The target is a phage head-tail adaptor, a protein that helps join the capsid of a bacteriophage to its tail. The site considered here spans several strands, their neighbouring loops and the edge of a helix, mixing charged and polar groups with an aromatic side chain.

Target sequence: MRLHEDFGFFKREKIDDGMGNFYGKWVMKFRTKAAITYRQGSETVQASRLEGKQPAFLSIRRFSSAEDITTDWCCCNMRDTEFDQKTGNFKGAVYNIRAINLEPSNRQYYRLTLEGGVAIG

Starting sequence of the 80-residue minibinder: QSREEYKAFAKDMYEEVNDYLPLMENNLKDFKSVAEDILNDASESYPGISEETVEFFREIIKKGETPEEIVEELKKAKNQ

Two binder helices meet this surface. From the first, Leu23 lies against the target's strands and Met24 against its Phe63. From the second, Asp30 hydrogen-bonds to target Ser65, while Asp37 and Asp41 both form salt bridges with target Arg61. All structures and outcomes here come from computed models and their interface scores, not from measurements.

The first round makes p.Met24Phe in helix 1, and the variant scores below the starting design. The ring keeps methionine's contact with target Phe63 and also reaches Thr32, but binder Asp37 loses its salt bridge to Arg61. A rigid, bulkier side chain may shift the way the helices sit. Met24 stays.

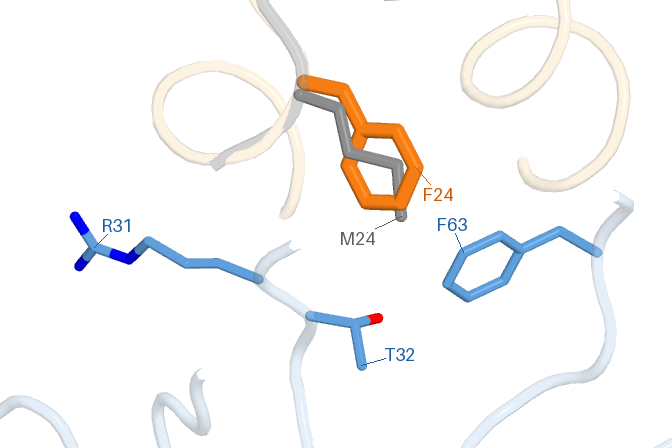
The replacement p.Met24Phe, with the old side chain in gray, the new one in orange, and target Arg31, Thr32 and Phe63 in blue. Each close-up shows one of several predicted models, with close polar atoms joined by dashes; the text follows the consensus of the predictions, so the two can differ.

With p.Asp30Ile in helix 2, the modelled interface deteriorates sharply. Aspartate rests against target Phe63 and hydrogen-bonds to both the backbone and side chain of Ser65. An isoleucine side chain can make neither bond, a plausible cause, although the variant cannot be placed reliably on the target. It is discarded.

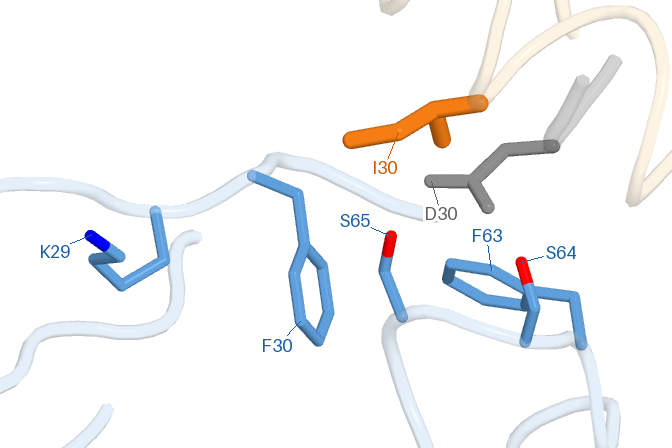
The replacement p.Asp30Ile near target Phe63, Ser64 and Ser65.

In helix 1, p.Leu23Arg is far inferior by the score and is dropped. Leucine lies across target Asp6, Arg31, Thr32 and Lys33, whose carbon atoms can offer a nonpolar seat despite their polar tips. The arginine model is too uncertain to read, but a positive charge probably sits poorly between two basic residues.

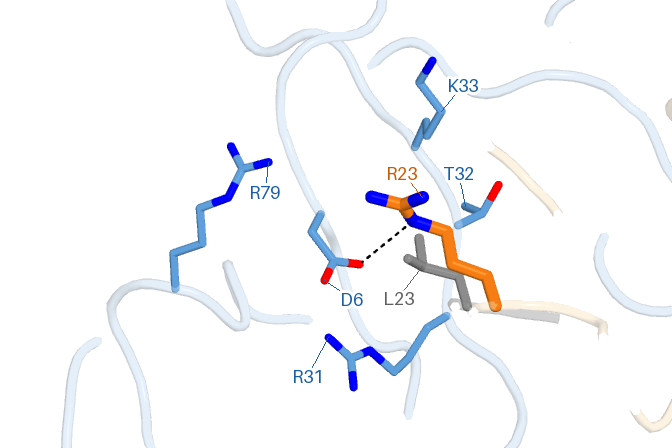
The replacement p.Leu23Arg beside target Asp6, Arg31, Thr32 and Lys33.

The next round, p.Asp30Leu, scores far below the starting design, which remains the best design so far. No dependable binding geometry emerges. Leucine branches differently from isoleucine but is equally unable to bond with target Ser65, suggesting that the missing polar group matters more than the shape.

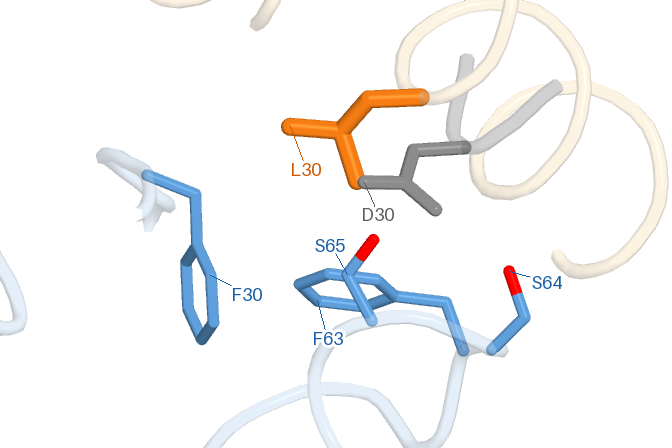
The replacement p.Asp30Leu with target Phe30, Phe63, Ser64 and Ser65.

The replacement p.Met24Arg is expected to hurt greatly and is rejected. Methionine offers target Phe63 a flexible, nonpolar partner, whereas with arginine the binder's position is unresolved. Together with the phenylalanine result, this suggests a need for a side chain that is both hydrophobic and adaptable.

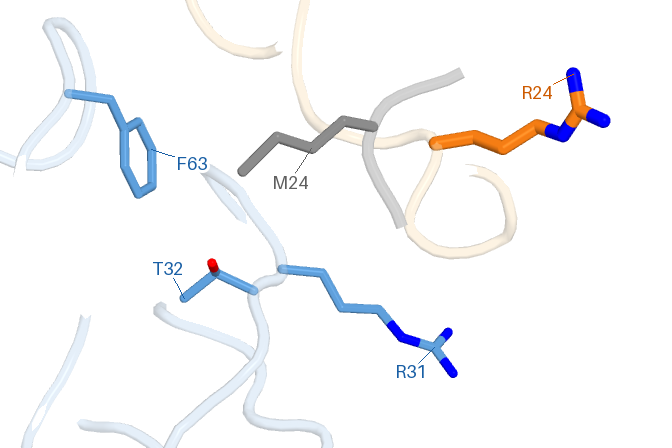
The replacement p.Met24Arg near target Arg31, Thr32 and Phe63.

After p.Leu23Asn, the modelled interface deteriorates severely, so leucine remains. The prediction gives no trustworthy contacts to compare with leucine's on the target strands. Since a short neutral amide and a long cation both fare badly, the likely common cause is lost hydrophobic packing.

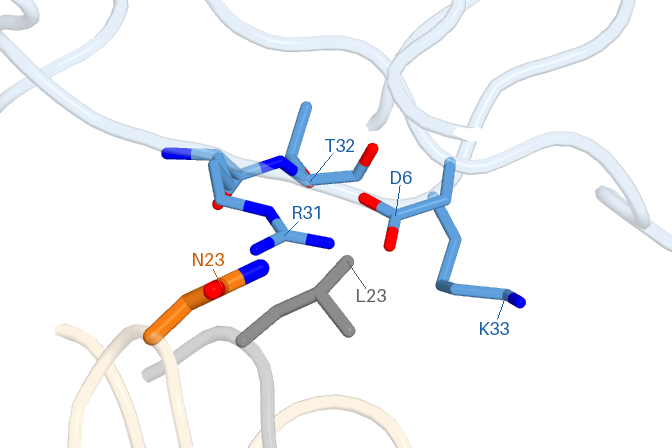
The replacement p.Leu23Asn against target Asp6, Arg31, Thr32 and Lys33.

In helix 2, p.Asp37Ser scores far above the starting design and becomes the best design so far. Aspartate's salt bridge to target Arg61 gives way to hydrogen bonds from the serine side chain to Arg61 and Gln108, and from its backbone to Arg61. Binder Ser33 also gains a bond to the backbone of target Ser64, and binder Asp41 one to Asn106. The smaller residue may let the helix settle closer, while Asp41 still supplies a countercharge for the arginine.

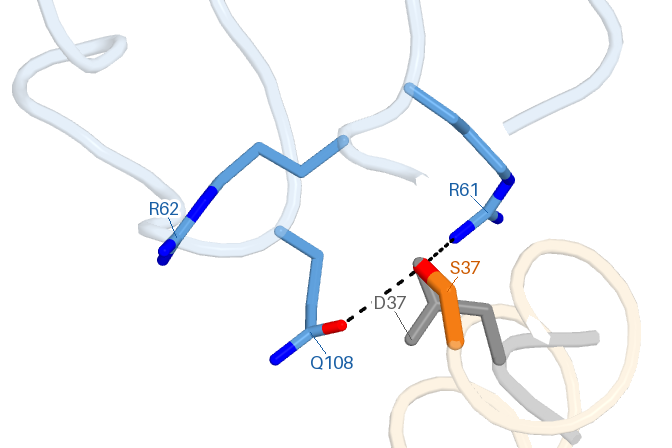
The replacement p.Asp37Ser with target Arg61, Arg62 and Gln108.

On this Ser37 background, p.Asp30Tyr is far inferior by the score and is set aside. Tyrosine touches target Phe30 and still bonds to the Ser65 side chain, but loses the Ser65 backbone bond and the Phe63 contact. Binder Asp19 and Lys29 also part from target Lys33 and Ser64, respectively. A hydroxyl on a large ring apparently cannot stand in for a compact carboxylate.

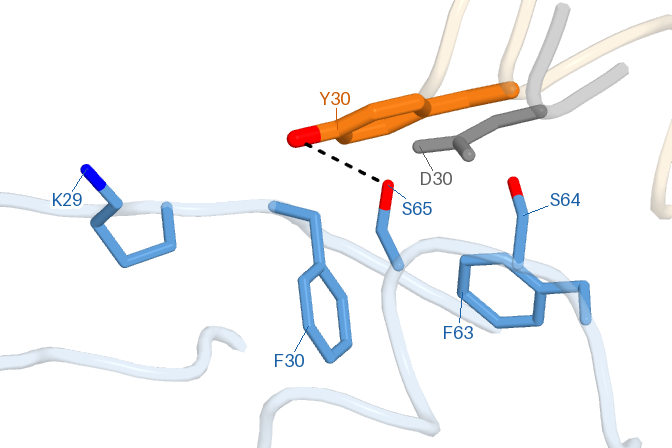
The replacement p.Asp30Tyr among target Phe30, Phe63, Ser64 and Ser65.

Further along helix 2, p.Asn40Glu leaves the score essentially unchanged. Asparagine only grazes target Gln108, while glutamate rests against it, and binder Glu16 gains a hydrogen bond to the backbone of target Met1. These additions bring no evident benefit, and Asn40 is retained.

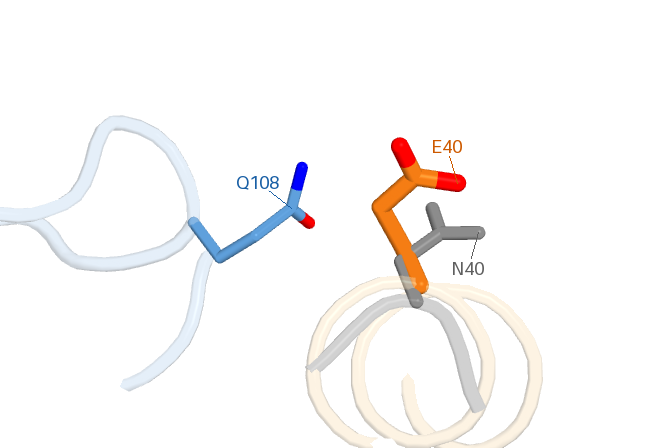
The replacement p.Asn40Glu beside target Gln108.

The replacement p.Val34Ile, in the same helix, scores about level with the best design so far. Isoleucine preserves valine's contact with target Phe63 and extends to Arg61. There seems to be room for the extra carbon but little reward for it, so valine stays.

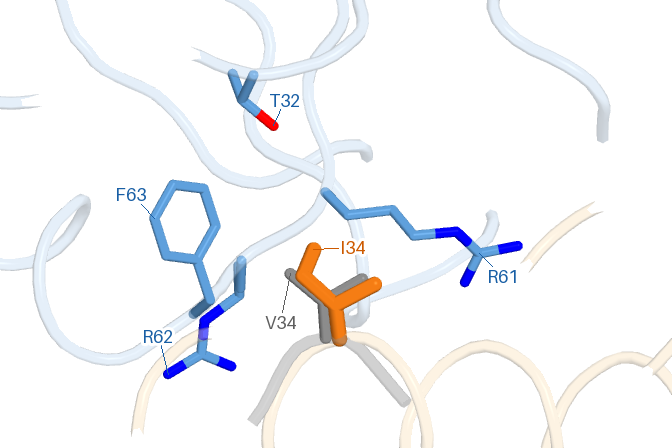
The replacement p.Val34Ile near target Thr32, Arg61 and Phe63.

The round with p.Asp41His scores far below the best design so far. Aspartate pairs with target Arg61 and hydrogen-bonds to Asn106 and Tyr109; histidine keeps only the Asn106 bond. Binder Ser33 gains contact with target Ser64, but the backbone of binder Ser37 loses its bond to Arg61. Removing the negative charge beside that arginine probably unsettles the network, and Asp41 is kept.

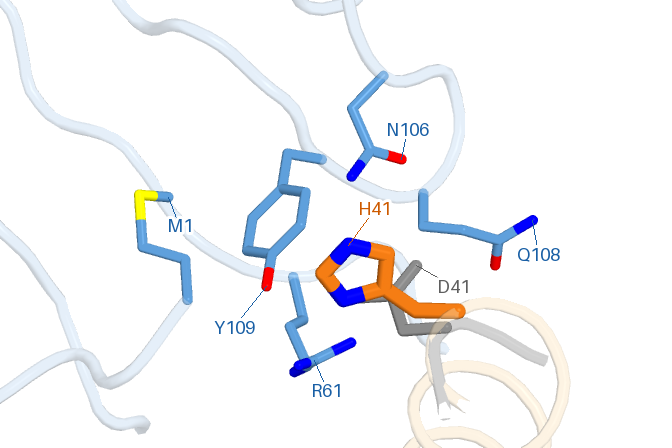
The replacement p.Asp41His with target Arg61, Asn106, Gln108 and Tyr109.

With p.Ser33Glu in helix 2, the modelled interface improves, and the replacement is carried forward alongside Ser37. Glutamate retains serine's contact with target Phe63 and its bond to the Ser64 backbone, then adds packing and a side-chain hydrogen bond with Ser64. Target Gln108 gains bonds to binder Asn40, Asp41 and the Ser37 backbone. The longer reach may help seat the helix against both loops.

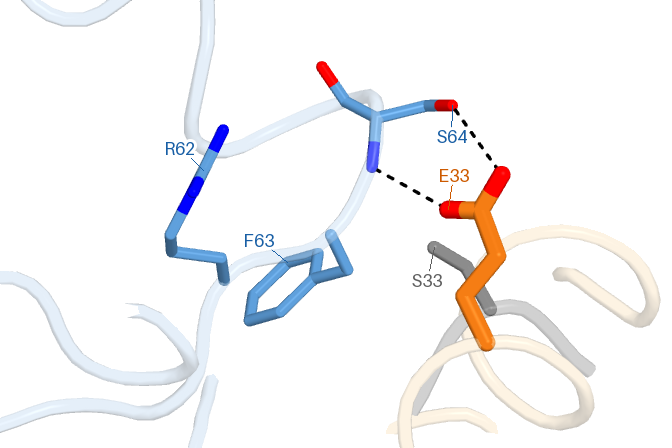
The replacement p.Ser33Glu beside target Arg62, Phe63 and Ser64.

Tested on the design carrying Glu33 and Ser37, p.Glu36Tyr makes little difference to the score. Either residue at this helix 2 position merely brushes target Gln108, so it is probably peripheral. The bond from the binder's Ser37 backbone to Gln108 disappears without clear cost. The replacement is not adopted.

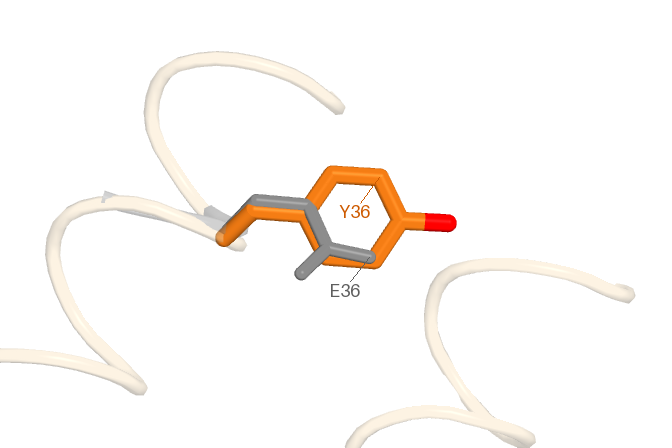
The replacement p.Glu36Tyr, with no target residue close enough to be drawn.

The replacement p.Asp41Glu is expected neither to help nor to hurt, and is not kept. Glutamate maintains the salt bridge to target Arg61 and the bond to Tyr109, trading bonds with Asn106 and Gln108 for Tyr109 packing and a bond to the Met1 backbone. Binder Glu15 gains a salt bridge to target Arg2, while binder Lys29 leaves Ser64 and Ser37 loses its backbone bonds. Set beside histidine, this suggests that charge matters more than length here.

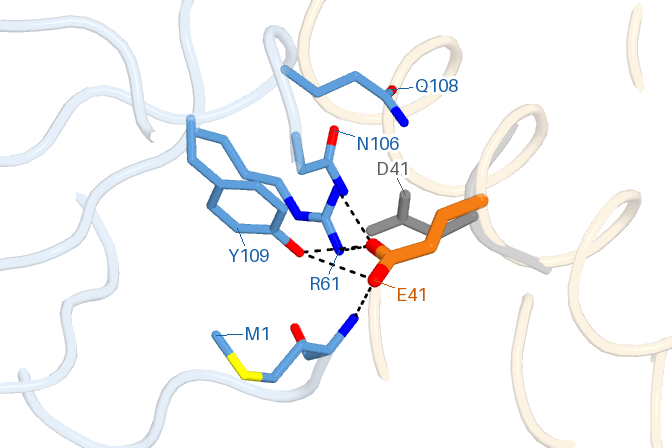
The replacement p.Asp41Glu among target Met1, Arg61, Asn106, Gln108 and Tyr109.

With p.Asn40Lys, the score holds roughly steady, and asparagine stays. Lysine still lies against target Gln108 but lacks the hydrogen bond that asparagine now makes. As glutamate was also tolerated, this position appears indifferent to charge.

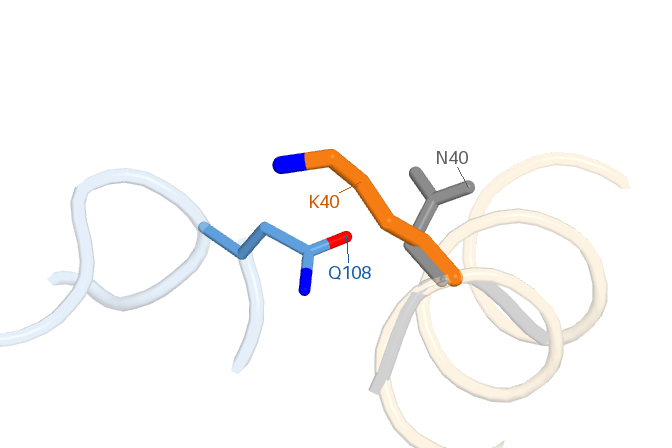
The replacement p.Asn40Lys next to target Gln108.

In helix 1, p.Glu16Asp scores on a par with the best design so far and is not taken up. Glutamate forms a salt bridge with target Arg61, whereas the shorter aspartate pairs with Arg2. One ion pair plausibly compensates for the other.

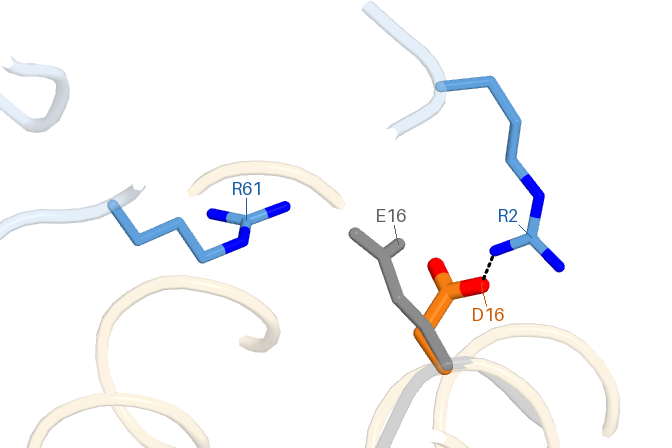
The replacement p.Glu16Asp with target Arg2 and Arg61.

The best design overall carries p.Ser33Glu and p.Asp37Ser. It is far superior to the start by the score, and its interface is predicted with confidence.

Final sequence: QSREEYKAFAKDMYEEVNDYLPLMENNLKDFKEVAESILNDASESYPGISEETVEFFREIIKKGETPEEIVEELKKAKNQ

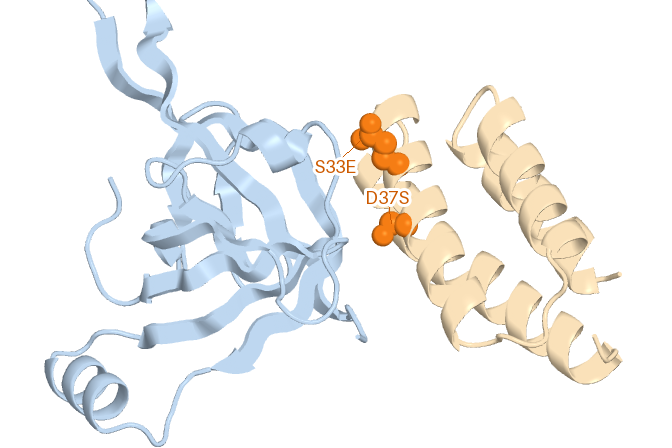
The whole final complex, with the target in pale blue, the binder in pale orange, and the changed side chains Glu33 and Ser37 as orange spheres.

For this target, the predictions favor a hydrophobic patch bordered by closely fitted polar groups. Binder Leu23 covers the strand surface around target Thr32, while flexible Met24 and an aliphatic residue at 34, valine or isoleucine, meet target Phe63. Along helix 2, they favor aspartate at 30 for target Ser65, glutamate at 33 for Ser64, a small serine at 37 for Arg61 and Gln108, and either acidic residue at 41 for Arg61 and Tyr109. Binder positions 16, 36 and 40 tolerate the alternatives tried. The models argue against polar or charged residues at 23, an aromatic ring or positive charge at 24, hydrophobic or bulky residues at 30, aspartate at 37, and loss of the negative charge at 41.